The target was the GMP phosphodiesterase delta subunit domain-containing protein from Spizellomyces.

Target sequence: MLDQGTGFKIESMNLRNAETGEIIWQEMNWQDTISNQEKHATLPASILTVPSISREIVFSSVASIQRLHVSQKVYVHDECAEDWSSTFGFVIPNSTNSWQHTVEADIGSMIPASVLSGNTIIRTSFYDGDMPLSEFSVRLFYV

Starting binder sequence: MKLELPDGRVVDFDSAADRIIELYKKNNDPNFRPRIVDARQEGDDYIITVEIQDLDAKPSKSGRRFLNGSYKRPDDVRTQRAKFKIKDD

Folding the sequences together gives this model.
């Protein structure tokens, strides 16, 4: 069920080199896509060599959200390569929120861009408890 | 000065920060520690910025292989910037 009454909205996302602060990729006008529409993101292939990446998700909500959490699945060549979840918690109504994660690359284990490009889909689902709020899929291209 | 809180109550400005912290603690796990880090008026709104620390966050051993990490670090940053309507009495 898509959120029609809560007003949950992803505003923007970016990826930064966590050591320098330089933006590597961003989408400032994120519009939630119903699950039948796939977004495409084009990344510089050099991102795979950056030791530490910071991801920021900026989102807003009109109504309160009791317990916001996210489920994320990464598919490479249609195989689920990663499945994780994380909890943001309570969201105050009429708020704009920043959720940042810093991730360290396992340089010796990175999958080559030629394998990933066009074949990697990240499906992200946001919930309030058991109630779905938003879901989108992003296909990655490395150039 | 009075502020209208998320539950519709109108409270004195001096108590608004305590009330927001109370609401947050009431609605979250005890290991999520909210802290007011800024409070200011912007136009007709009063903006309270809350930083949330997750005391139970545990790092994952799963490394980044794509671009979105699969694990959460204990020091990940969360902020909420909430708007409240100012009520004159």
């Amino acid at each position: 069920m898509l959120d029609q009454g809560t007003g949950f909205k992803i505003e923007s996302m970016n990826l930064r080199n966590a050591e320098t602060g330089e933006i590597i990729w961003q989408e400032m006008n994120w519009q939630d896509t119903i699950s039948n529409q796939e977004k495409h993101a084009t990344l510089p292939a050099s991102i795979l060599t950056v030791p530490s990446i910071s991801r920021e998700i900026v989102f807003s909500s009109v109504a309160s959200i009791q317990r916001l959490h996210v489920s994320q699945k990464v598919y490479v060549h249609d195989e689920c390569a990663e499945d994780w979840s994380s909890t943001f918690g309570f969201v105050i109504p009429n708020s704009t929120n920043s959720w940042q994660h810093t991730v360290e690359a396992d340089i010796g284990s990175m999958i080559p861009a030629s394998v990933l490009s066009g074949n990697t889909i990240i499906r992200t689902s946001f919930y309030d408890g058991d109630m779905p709020l938003s879901e989108f899929s992003v296909r990655l291209f490395y150039v | 000065m009075k502020l209208e809180l998320p539950d519709g109550r109108v409270v004195d400005f001096d108590s608004a920060a305590d009330r927001i912290i109370e609401l947050y603690k009431k609605n979250n796990d005890p290991n999520f520690r909210p802290r007011i880090v800024d409070a200011r008026q912007e136009g007709d709104d009063y903006i309270i910025t809350v930083e949330i620390q997750d005391l139970d966050a545990k790092p994952s051993k799963s490394g980044r292989r794509f671009l979105n990490g699969s694990y959460k670090r204990p020091d990940d940053v969360r902020t909420q910037r909430a708007k409240f309507k100012i009520k004159d009495d």

All structures were computed, and the effect of each swap was inferred from the modelled interface rather than measured.

Round 1 combined Leu23→Gln and Phe66→Ile. Predicted affinity was about the same as that of the starting design, which remained the reference. In the binder's first helix, Gln23 leaned more fully against the target's Phe90 than leucine had. Ile66 kept the target's Val74 and Leu116, gave up Val76, Ala81 and Ile111, and reached Thr120 and Leu140. One set of largely hydrophobic contacts appeared to have been traded for another.

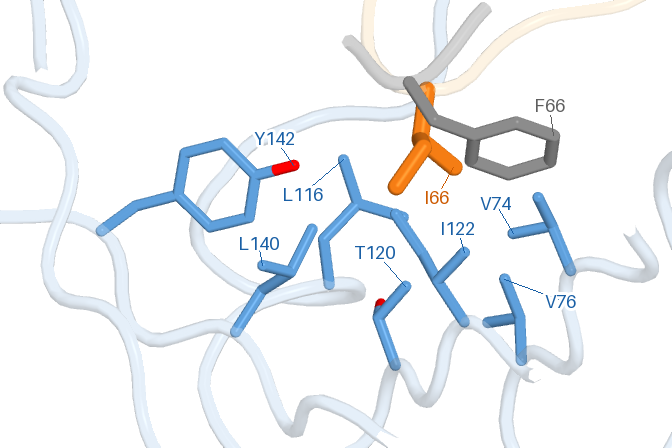
Phe66→Ile near target Val74, Leu116, Thr120 and Leu140, with the old side chain in gray, the new one in orange and target residues in blue. In every panel, a dashed line is a polar contact in that particular model; only those that persist from model to model count as bonds in the text.

Round 2 tested Gly69→Leu. The variant looked like a worse predicted binder than the reference and was dropped. The glycine, in a binder strand, had only grazed the target's Glu82, Trp84 and Val103. The variant could not be placed reliably on the target, so its contacts offered no explanation.

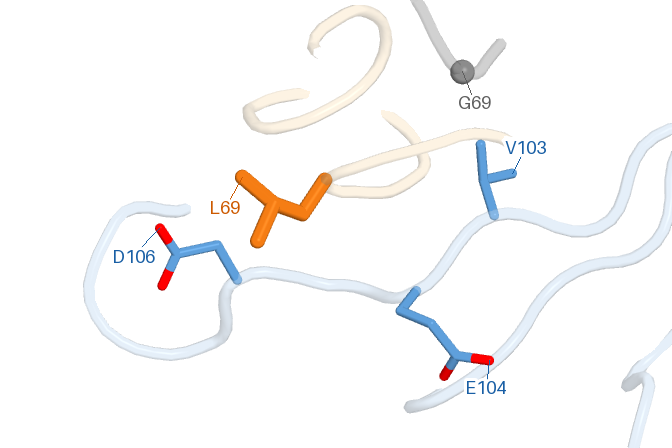
Gly69→Leu laid onto the earlier pose, near target Val103, Glu104 and Asp106.

Round 3 paired Lys58→Thr with Val77→Arg. The modelled complex seemed more tightly bound, and this design became the reference. Binder loop position 58 made no lasting contact with either residue. Arg77 kept the backbone pairing with the target's Gln100 and also lay against that residue, while binder Arg78 gained a hydrogen bond to the backbone of target Phe88. The longer side chain may have reinforced the strand pairing, although neither swap was tested alone.

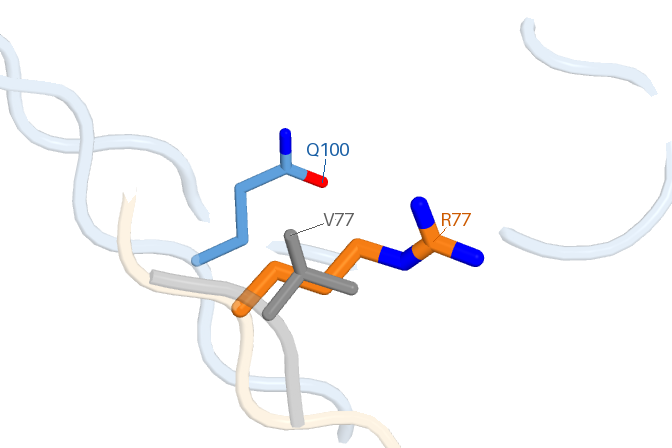
Val77→Arg beside target Gln100.

Round 4 introduced Ser70→Gly. Predicted affinity increased over the reference, and the swap was carried forward. The serine had only brushed the target's Val103, Glu104 and Asp106, and the glycine made no persistent contact. However, binder Asn68 gained a hydrogen bond to target Gln72, and binder Tyr24 reached target Ile92. The benefit was probably indirect, with a more flexible backbone perhaps letting neighboring residues settle.

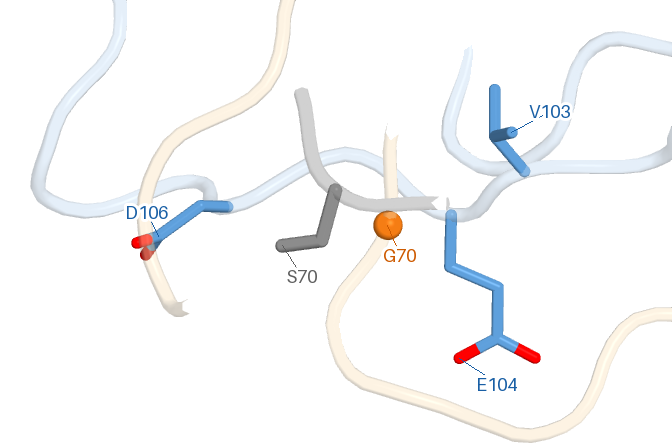
Ser70→Gly near target Val103, Glu104 and Asp106.

Round 5 applied Gly69→Leu to the updated reference. The variant looked like a weaker binder in the prediction and was not kept. Where glycine had skimmed the target's Glu82 and Val103, leucine rested against Arg55, and binder Arg78 lost its hydrogen bond to the target's Phe88 backbone. In this arrangement, a charged neighbor may have been a poor partner for a hydrophobic side chain.

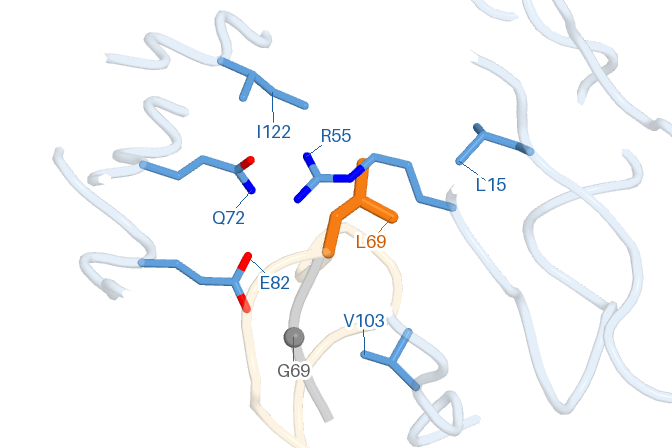
Gly69→Leu near target Arg55, Glu82 and Val103.

Round 6 combined Ser62→Asp and Leu67→Phe, both in binder loops. The modelled complex seemed much more loosely bound, and both were discarded. Position 62 stayed clear of the target. Phe67 retained leucine's contacts with the target's Leu15, Leu43, Ile47 and Leu140 and added Ile122, but binder Phe66 moved from target Val74, Val76 and Ile111 toward Arg55 and Gln72. The larger ring may have displaced its neighbor, though a cost from Asp62 could not be excluded.

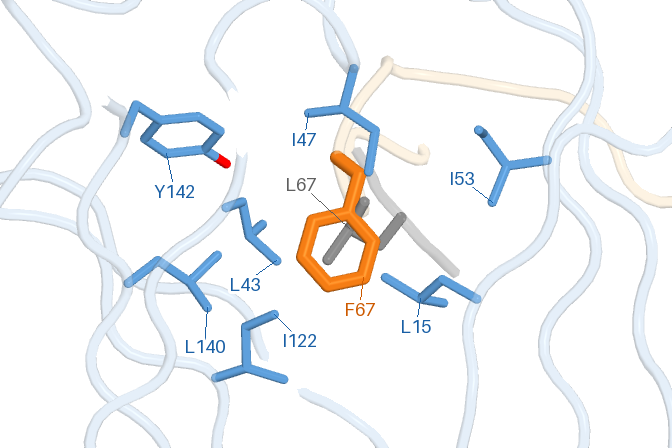
Leu67→Phe among target Leu15, Leu43, Ile47, Ile122 and Leu140.

Round 7 brought together Ala57→Pro, Ser62→Asp and Arg81→Thr. Predicted affinity decreased, so the reference stood. Position 57 remained out of contact, Asp62 came marginally close to the target's like-charged Asp83, and Thr81 preserved the backbone pairing with target Thr96. Elsewhere, binder Lys83 lost its pairing with target Asn94, and binder Asn68 its hydrogen bond to target Gln72. These losses could not be traced to any one swap.

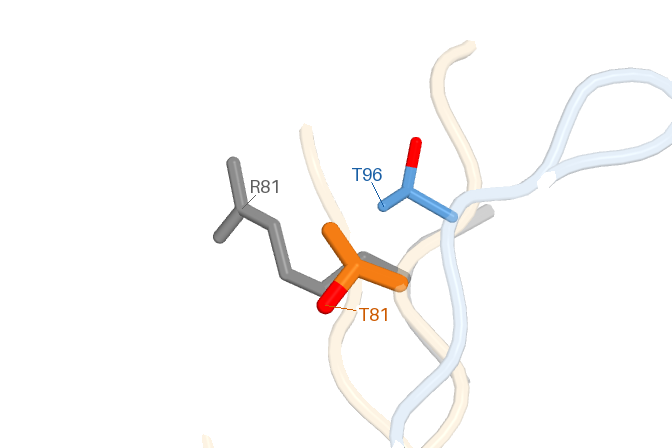
Arg81→Thr beside target Thr96.

Round 8 tested Arg78→Phe. The variant looked like a far worse predicted binder than the reference and was rejected. From its binder strand, the arginine had hydrogen-bonded to the backbone of the target's Thr87 and Phe88. Phenylalanine nestled against both residues and Trp99, but its ring could not donate such bonds. Binder Phe66 also lost target Ile111 and Leu116. Despite its aromatic surroundings, this position appeared to need a hydrogen-bond donor.

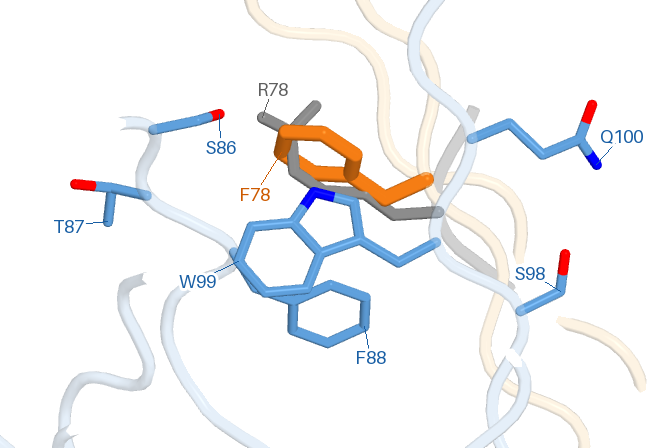
Arg78→Phe near target Thr87, Phe88 and Trp99.

Round 9 joined Gly69→Leu and Arg78→Phe. The modelled complex seemed far more loosely bound than the reference, which was retained. Leu69 again met the target's Arg55, and Phe78 again replaced the hydrogen bonds to target Thr87 and Phe88 with nonpolar contact. Each swap had been unfavorable alone on this reference, and neither compensated for the other.

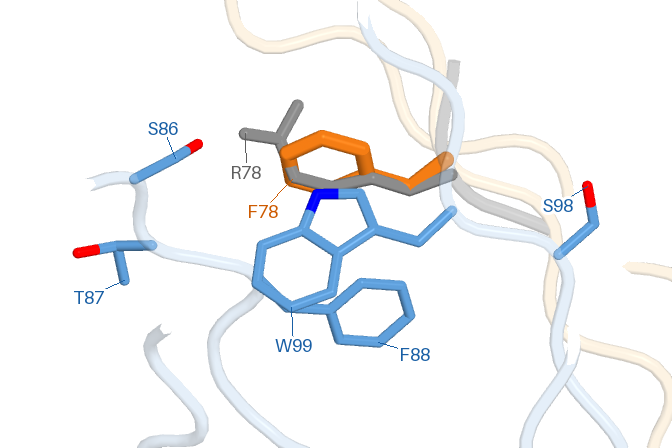
Arg78→Phe beside target Thr87, Phe88 and Trp99.

Round 10 paired Tyr24→Arg with Arg77→Tyr. Predicted affinity fell sharply, and neither swap was kept. Binder Tyr24 had covered the target's Phe90 and Ile92 and hydrogen-bonded to the Phe90 backbone, while Arg77 had paired with target Gln100. No dependable binding geometry emerged for the variant. Placing a charge against that hydrophobic loop was a plausible cause, but the swaps were not separated.

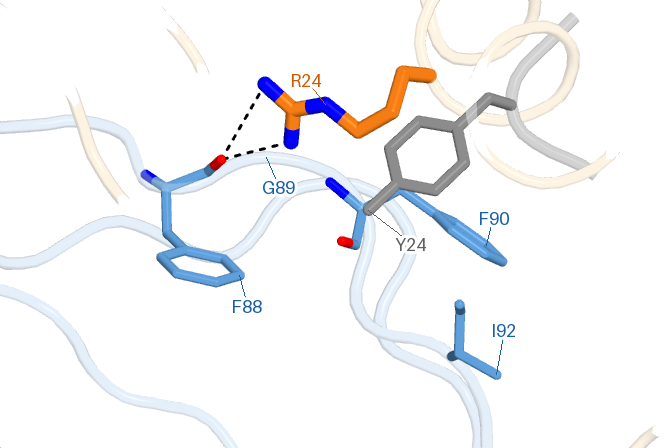
Tyr24→Arg near target Phe88, Phe90 and Ile92.

Round 11 combined Asp76→Ser and Arg77→Gln. In the prediction, the variant looked like a much poorer binder than the reference, and it was set aside. Ser76 lost the aspartate's contact with the target's His101, and Gln77 only grazed target Gln100 instead of pairing with its backbone. The binder shifted, and its Phe66 left target Val76, Ile111 and Leu116. This suggested that the loop-to-strand junction helped position distant parts of the interface.

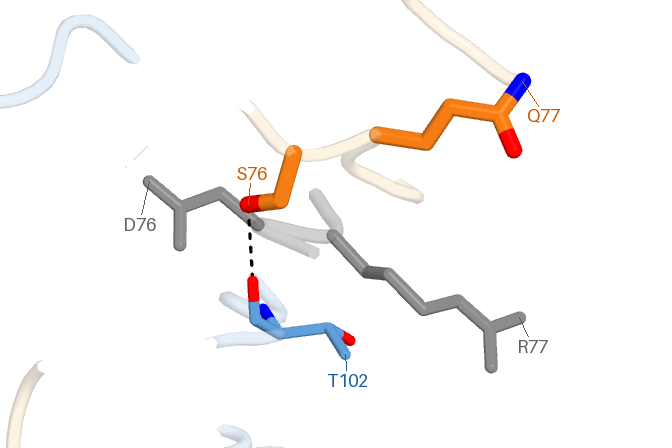
Asp76→Ser and Arg77→Gln near target Thr102, with the old binder laid onto the new pose.

Round 12 introduced Phe32→Asp and Asn68→Phe. The modelled complex seemed more loosely bound, leaving the reference unchanged. Binder Phe32 had rested on the target's Thr87 and Phe88, whereas aspartate made no sustained contact. In the binder loop, Phe68 reached target Leu15 but gave up asparagine's hydrogen bonds to Arg55 and Gln72 and its contact with Trp84. Either swap could have accounted for the decline.

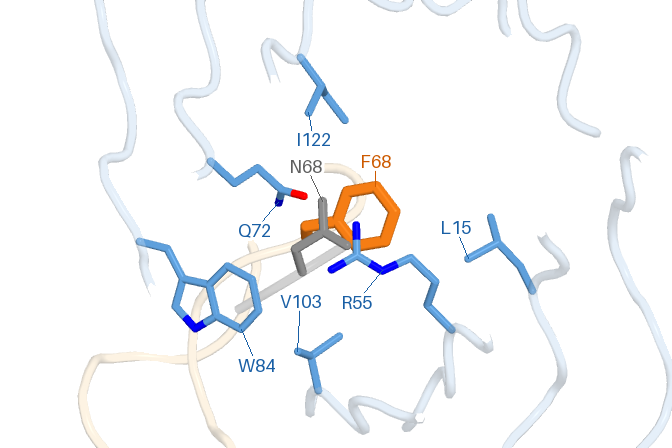
Asn68→Phe among target Leu15, Arg55, Gln72 and Trp84.

Round 13 tested Asn27→Met with Lys83→Asn. Predicted affinity dropped steeply, and both were discarded. In the reference, helix residue Asn27 had hydrogen-bonded to the target's Gln66 and touched Phe90, while strand residue Lys83 had paired with and lain against target Asn94. The variant's placement was too uncertain to show which interaction mattered.

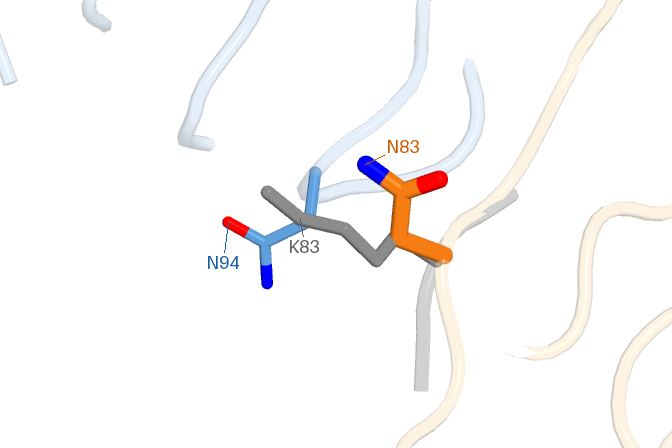
Lys83→Asn beside target Asn94.

Round 14 combined Ser60→Glu and Asn68→Leu. The variant looked like a better predicted binder and became the reference. Position 60 remained off the interface. Leu68 exchanged asparagine's bonds to the target's Arg55 and Gln72 for contacts with Val74, Glu82 and Leu116, plus a hydrogen bond from its backbone to Glu82. Binder Phe66 moved to target Arg55 and Trp84, and binder Gly69 paired with the backbone of target Asp106. Leucine seemed to have taken over part of Phe66's hydrophobic site and reseated the segment, although its effect was not isolated.

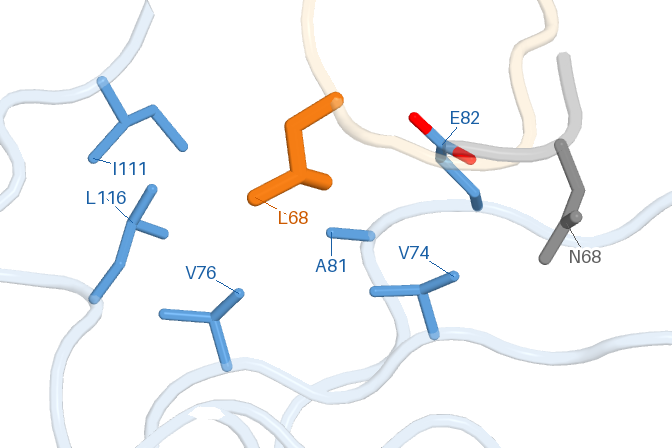
Asn68→Leu near target Val74, Glu82 and Leu116, with the old binder laid onto the new pose.

Round 15 paired Asn27→Gln with Lys72→Gln. The modelled complex seemed less tightly bound than the reference, and neither swap was retained. Gln27 kept the target's Phe90 and turned a simple contact with Gln66 into a hydrogen bond. Lys72 had lain against target Trp84 and His101, which glutamine only skimmed, and binder Asp76 and Arg77 lost contacts with target Trp99 and Gln100, respectively. Lysine's long, positively charged side chain may have suited the aromatic rings better.

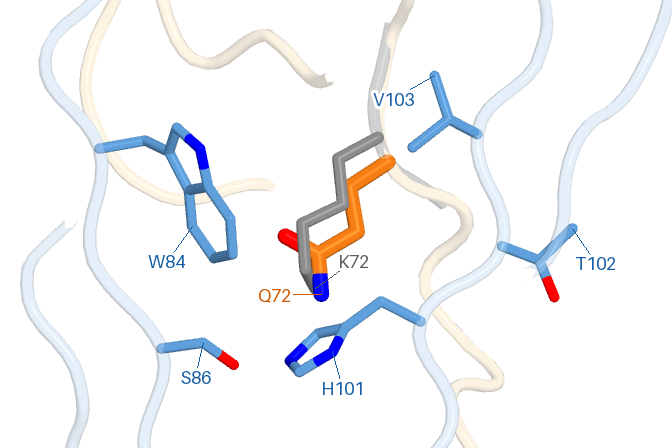
Lys72→Gln near target Trp84 and His101.

Round 16 combined Ile20→Leu, Gly69→Leu and Thr79→Ile. Predicted affinity increased over the reference, and all three were kept. Leu20 still touched the target's Ile92, and Ile79 maintained the backbone pairing with target Ser98. Leu69 preserved the pairing with target Asp106 and now lay against Ile53 and Val103, rather than Arg55 as in rounds 5 and 9. Binder Leu23 and Asn28 also gained contacts with target Pro93 and Phe90, respectively. The rearrangement in round 14 had plausibly given Leu69 a hydrophobic site, though no single swap could be credited.

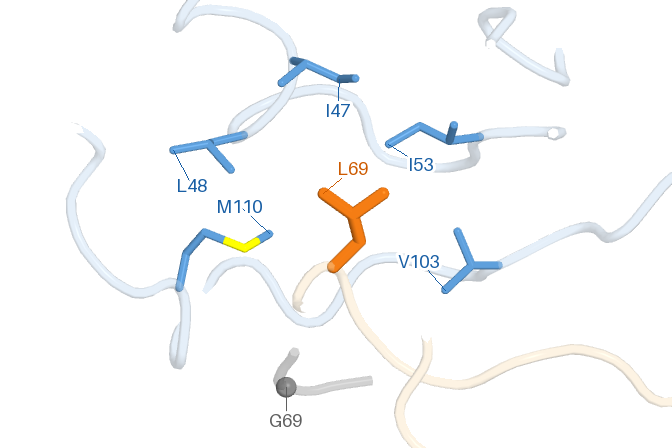
Gly69→Leu near target Ile53 and Val103, with the old binder laid onto the new pose.

This design was the best overall, with a confidently modelled interface and far better predicted binding than the start. It carried Ile20→Leu, Lys58→Thr, Ser60→Glu, Asn68→Leu, Gly69→Leu, Ser70→Gly, Val77→Arg and Thr79→Ile.

Final binder sequence: MKLELPDGRVVDFDSAADRLIELYKKNNDPNFRPRIVDARQEGDDYIITVEIQDLDATPEKSGRRFLLLGYKRPDDRRIQRAKFKIKDD

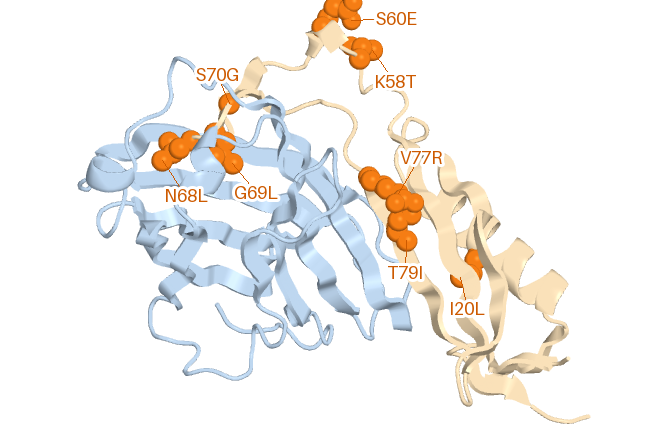
The whole final complex, with the target in pale blue, the binder in pale orange and side chains that differ from the start as orange spheres.

Overall, the predictions favored a binder that paired its backbone along the target's strand edge, with binder positions 69, 71, 73, 77, 79, 81 and 83 meeting target Asp106, Glu104, Thr102, Gln100, Ser98, Thr96 and Asn94. The best-supported side-chain preference was arginine at binder position 78, donating hydrogen bonds to the backbone of target Thr87 and Phe88. The target's Phe90 and Ile92 were best covered by hydrophobic or aromatic helix residues, here Leu20, Leu23 and Tyr24.

The predictions also favored binder Phe66 and Lys72 against target Trp84 and His101, leucine at 68 against target Val74, and a flexible glycine at 70. Leucine at 69 appeared in an improved design only when it could reach target Ile53 and Val103. Phenylalanine at 78 was the clearest substitution to avoid. On the weaker evidence of combined swaps, the predictions also disfavored phenylalanine at 67 or 68, charged residues at 24 or 32, glutamine at 72, and changes that broke the strand pairing at 77 or 83.